User: The lone tryptophan of the bacterial ribonuclease VapC lies in a largely helical site, and I have an antibody Fv directed there.

Target: MIVVDSSVWIDYFTGKNSPGVEKLDSLLGEELLAIGDLILVEVLQGFRADKDFRQARKLLLSLTVVNMLDTTIALKSAANFRTLRKKGITVRKTIDAIIATYCIENKITLLHSDKDFHPFHKYLKLKSAVAGT

Starting Fv: VH: QITLKESGPTLVKPTQTLTLTCTFSGFVDGFAFMEASWIRQPPGKALEWLASINQLGIQINNPSLKSRLTVTKDTSKNQVVLTMTNMDPVDTATYYCARVRITRSGGWFFSVWGQGTLVTVSS VL: DIQMTQSPSSLSTSVGDRVTITCRASQGISDYLAWYQQKPGKAPKLLIYAASRLHSGVASRFSGSGSGTDFTFTISSLQPEDVATYFCQQSYGGLSTFGQGTKLEIK

How should I read the comparisons between its variants?

Expert: The structures are computed rather than measured, and so is every verdict on whether binding rises, falls or holds. Each candidate is made from the running best and compared with it. HC and LC mark the binder's heavy and light chains, and numbering runs sequentially along each chain.

User: What does HC M34I do?

Expert: Predicted affinity rises, and this candidate becomes the running best. In CDR-H1, HC Met34 grazes target Leu28 and Gly29, while isoleucine grazes only Leu28. Nearby, HC Val28 gains a backbone hydrogen bond with target Gly29 and contact with Glu31, and HC Asp29 meets target Leu32. The branched, less flexible side chain may help indirectly by settling the loop.

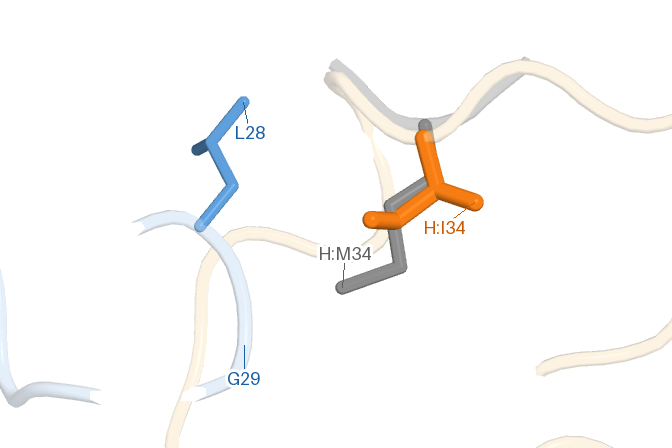
HC M34I, with the old side chain in gray, the new one in orange, and target Leu28 and Gly29 in blue. Only one of the repeated predictions is pictured each time, with dashes for its possible hydrogen bonds; the text goes by what most predictions agree on, which may be fewer bonds.

User: How about HC L56V, in CDR-H2?

Expert: The modelled interaction gets weaker, so leucine stays. HC Leu56 rests against target Gln55 and Leu59, but valine reaches only Gln55. Being a carbon shorter, it probably leaves some hydrophobic helix surface uncovered. Elsewhere, HC Asp29 loses a hydrogen bond to the backbone of target Leu33.

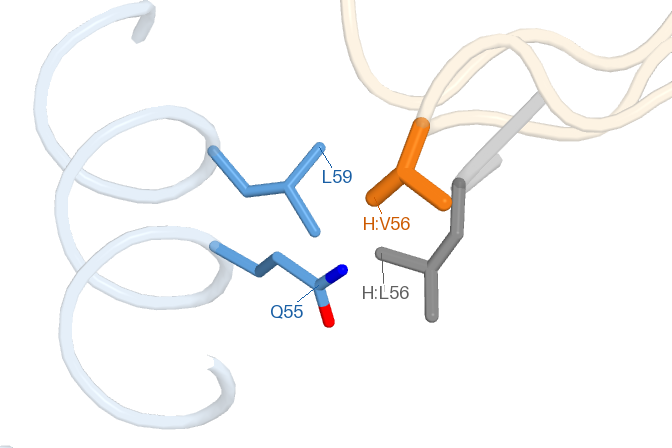
HC L56V beside target Gln55 and Leu59.

User: And HC R104A, in CDR-H3?

Expert: It comes out ahead in the prediction and is carried forward. HC Arg104 has a salt bridge with target Glu22, contact with Pro19 and a backbone hydrogen bond to Asn17. Alanine lies against target Ser18, Pro19 and Glu22, and its backbone bonds to Glu22 instead. A small residue seems to let the loop sit snugly enough to outweigh the lost salt bridge.

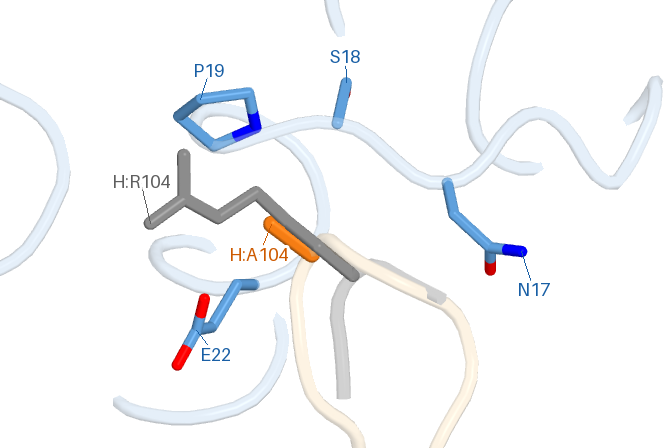
HC R104A with target Asn17, Ser18, Pro19 and Glu22.

User: What happens with HC D29N?

Expert: Computed binding goes up, giving a new running best. Both residues make a backbone hydrogen bond with target Gly29, but asparagine also touches target Leu32 and bonds to the backbone of Leu33. This part of CDR-H1 runs beside target Glu30 and Glu31, where a neutral amide is plausibly more comfortable than another negative charge.

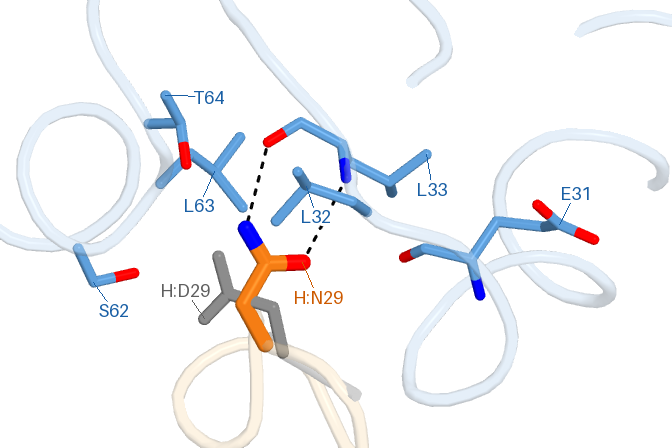
HC D29N among target Glu31, Leu32, Leu33, Ser62, Leu63 and Thr64.

User: Next door, how does HC V28L fare?

Expert: Predicted affinity is about the same, and valine stays. HC Val28 lies along the target loop from Gly29 through Leu32. Leucine keeps the backbone bond to target Gly29 but otherwise leans only on Glu31, while HC Phe27 picks up target Leu28. The backbone pairing may matter more here than the exact side chain.

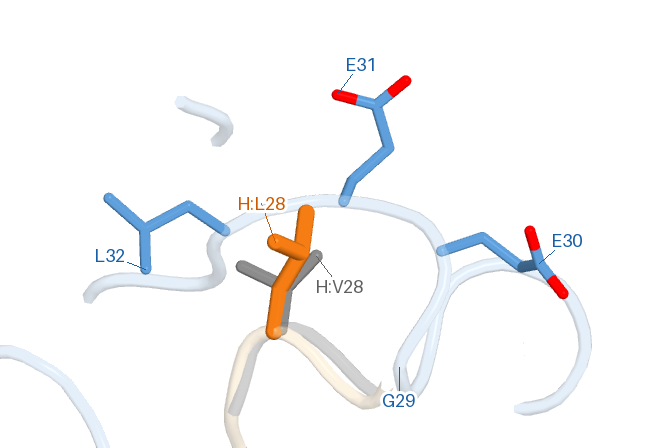
HC V28L along target Gly29, Glu30, Glu31 and Leu32.

User: What about HC R101L?

Expert: Computed binding goes down, so the mutation is dropped. In CDR-H3, HC Arg101 contacts target Asp25 and Ser26 and forms a salt bridge with the aspartate, which leucine only brushes. HC Ile102 also loses its backbone bond to that residue. HC Arg99 takes up a salt bridge with target Asp25, apparently without making up the difference. A long, positive side chain seems better suited to this polar spot.

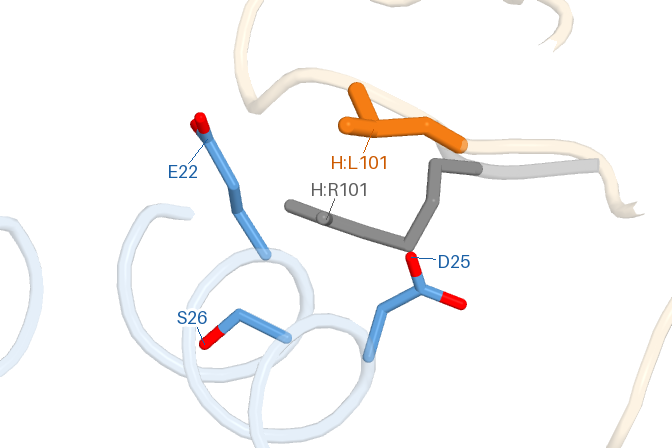
HC R101L near target Glu22, Asp25 and Ser26.

User: What is the result of HC F33Y?

Expert: The modelled interaction gets much weaker, and phenylalanine stays. HC Phe33, in CDR-H1, sits in a hydrophobic pocket formed by the target's tryptophan, Trp9, with Tyr12, Leu28, Leu59, Leu60 and Leu63. Tyrosine keeps most of these and bonds to the backbone of target Leu59, but no longer nestles against Leu60. HC Ile2 and Phe27 also lose contact with target Gly29. Fitting a polar hydroxyl into the pocket likely costs more than the hydrogen bond repays.

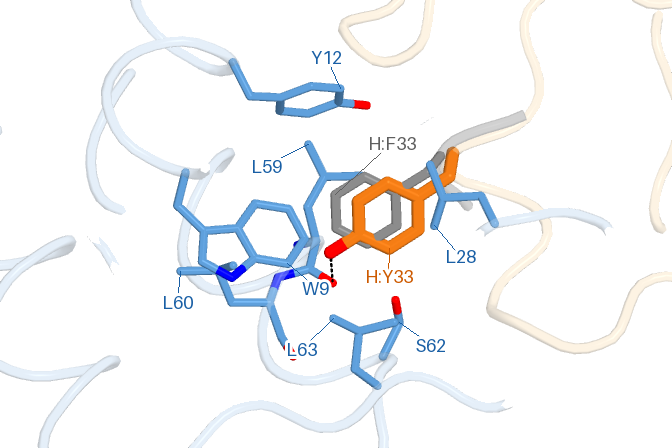
HC F33Y amid target Trp9, Tyr12, Leu28, Leu59, Leu60 and Leu63.

User: And the combination HC F33Y+T103K?

Expert: It comes out far behind in the prediction, and neither mutation is kept. The tyrosine now bonds to the backbones of target Leu59 and Leu60. In CDR-H3, HC Thr103 only skims target Asn17 and Glu22, whereas lysine forms a salt bridge with Asp25. Given its result alone, tyrosine is the likely cause, and the added charge pair does not rescue it. Lysine's own effect is not isolated.

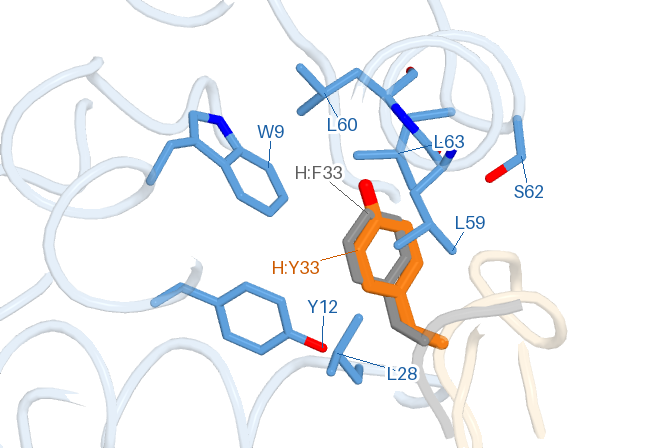
HC F33Y in this pair, with target Trp9, Tyr12, Leu28, Leu59, Leu60 and Leu63.

User: How does HC A32P+E35R compare?

Expert: Predicted affinity rises, and both CDR-H1 mutations join the running best. HC Ala32 hardly reaches target Leu59 and Ser62, while proline sits against Ser62. HC Glu35 has no lasting target contact, while arginine forms a salt bridge with target Asp25. HC Asn29 does give up its backbone bond with target Gly29. Proline may stiffen the loop, and the charge reversal suits an acidic surface, but the credit cannot be divided.

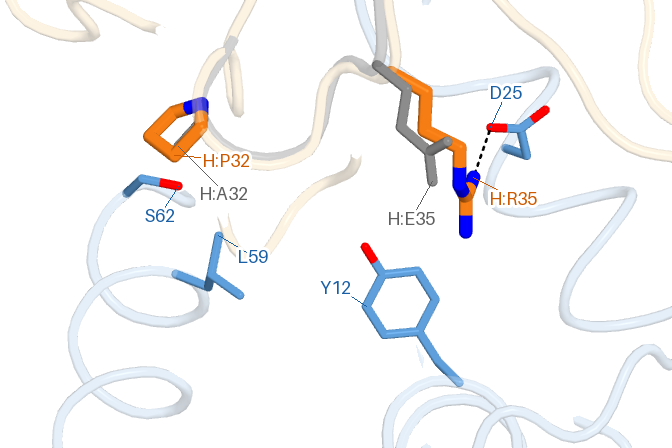
HC A32P+E35R with target Tyr12, Asp25, Leu59 and Ser62.

User: What comes of HC R35K+Q55L?

Expert: Computed binding holds roughly steady, so the running best stands. Lysine preserves the salt bridge to target Asp25 and adds a hydrogen bond to Tyr12. In CDR-H2, replacing HC Gln55 with leucine removes a hydrogen bond to that same tyrosine, but keeps contact with it and adds target Phe13. The two mutations may each be neutral, or they may offset one another.

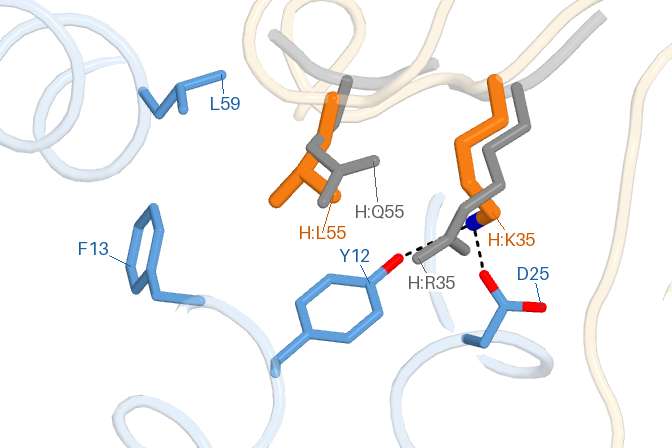
HC R35K+Q55L with target Tyr12, Phe13, Asp25 and Leu59.

User: What does HC N29D do in this background?

Expert: Predicted affinity falls, so asparagine remains. Aspartate keeps the contact with target Leu32 and the bond to Leu33, and even restores the backbone bond with Gly29, so its own contacts don't explain the result. Farther off, HC Pro32 parts from target Ser62, and HC Gln55 loses its hydrogen bond to target Tyr12. Asparagine is thus preferred in both directions, consistent with the acidic target loop repelling aspartate.

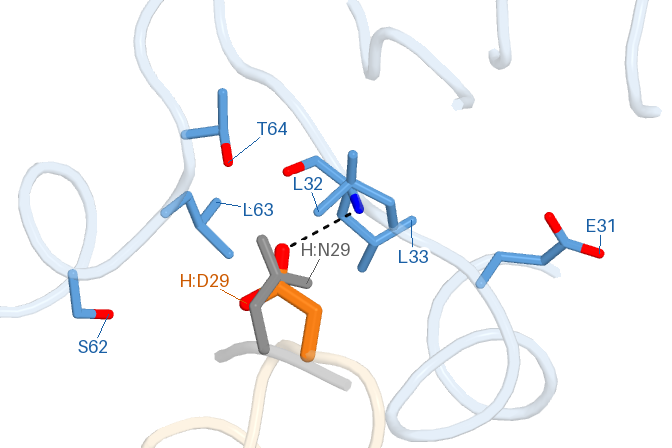
HC N29D among target Glu31, Leu32, Leu33, Ser62, Leu63 and Thr64.

User: And HC T103V?

Expert: The prediction is about level, and threonine stays. HC Thr103 makes only glancing contact with target Asn17 and Glu22, and the similarly shaped valine just skims Glu22. The hydroxyl appears to contribute little at this edge of the interface.

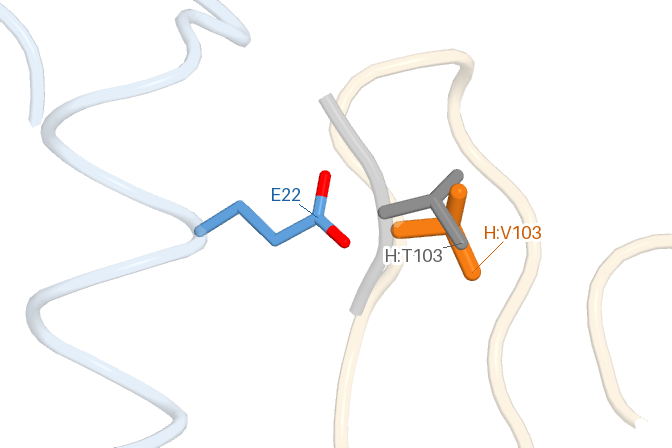
HC T103V beside target Glu22.

User: How does HC R99Y turn out?

Expert: The modelled interaction gets weaker, so arginine is retained. From CDR-H3, HC Arg99 hydrogen-bonds to the backbones of target Asp25 and Leu28, where a helix gives way to a loop. Tyrosine makes neither bond and scarcely meets target Asp25 and Gly29. HC Asn29 gains bonds to the target backbone, but HC Ile2 and Phe27 lose contacts. Arginine can donate to several carbonyl oxygens at once, which a tyrosine probably cannot imitate.

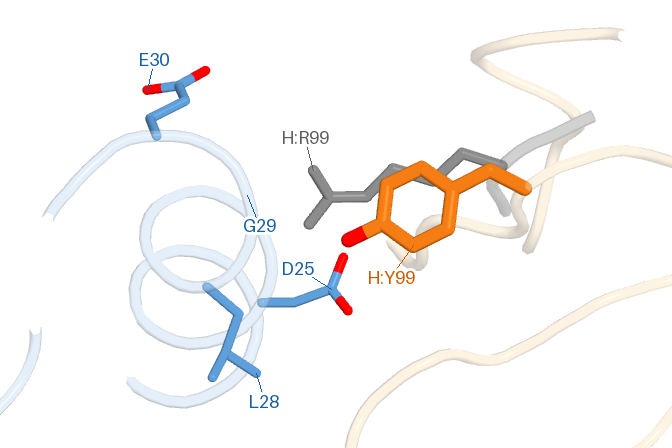
HC R99Y facing target Asp25, Leu28, Gly29 and Glu30.

User: What about HC F33L+G57N?

Expert: Computed binding is essentially unchanged, and the pair is not adopted. Leucine still touches target Trp9, Tyr12, Leu28 and Leu59, losing Leu60 and Leu63 while its backbone gains a bond to Tyr12. At HC position 57, in CDR-H2, neither glycine nor asparagine steadily engages the target, though neighbouring HC Leu56 gains contact with target Phe13 and a bond to target Gln55. The pocket seems to accept a smaller nonpolar residue, at least in this pairing.

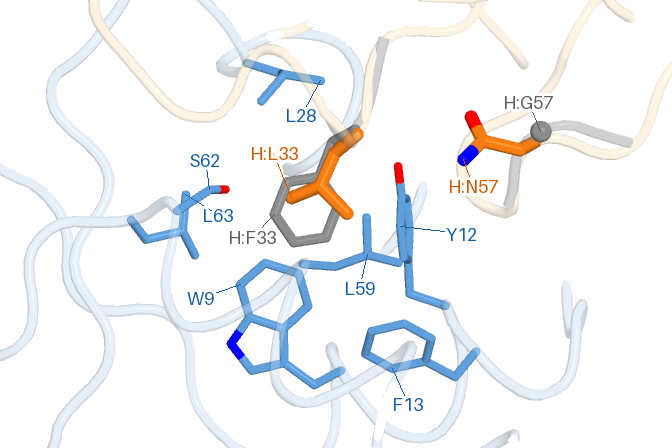
HC F33L+G57N with target Trp9, Tyr12, Phe13, Leu28, Leu59 and Leu63.

User: Which design ranks highest overall?

Expert: The one carrying HC D29N+A32P+M34I+E35R+R104A. It comes out far ahead of the start in the prediction, and its interface is modelled with confidence.

Its sequence: VH: QITLKESGPTLVKPTQTLTLTCTFSGFVNGFPFIRASWIRQPPGKALEWLASINQLGIQINNPSLKSRLTVTKDTSKNQVVLTMTNMDPVDTATYYCARVRITASGGWFFSVWGQGTLVTVSS VL: DIQMTQSPSSLSTSVGDRVTITCRASQGISDYLAWYQQKPGKAPKLLIYAASRLHSGVASRFSGSGSGTDFTFTISSLQPEDVATYFCQQSYGGLSTFGQGTKLEIK

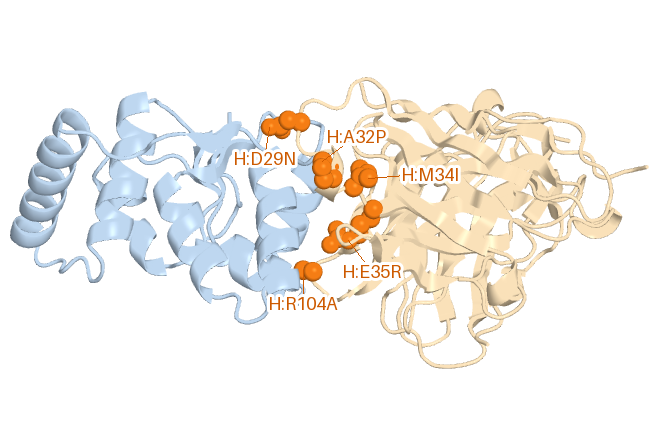
The whole final complex, with the target in pale blue, the binder in pale orange and the side chains that differ from the start as orange spheres.

User: So what does this target want from a binder?

Expert: The predictions favor a nonpolar anchor at HC 33, in the pocket around target Trp9 and Tyr12: phenylalanine, or perhaps leucine. Around target Asp25 they favor positive side chains, with arginine at HC 99 and 101 and, judging from paired mutations, arginine or lysine at HC 35. LC Arg53 pairs with target Glu22, though no candidate varies it.

Along the target loop from Gly29 to Leu33, they favor backbone pairing through HC 28 and a neutral asparagine at HC 29, in a CDR-H1 that also carries Ile34 and Pro32. Against target Pro19 and Glu22, a small alanine is preferred at HC 104.

Above all, the predictions argue against tyrosine at HC 33. They also disfavor aspartate at HC 29, shortening HC Leu56 to valine, and trading the arginines at HC 99 and 101 for aromatic or aliphatic residues.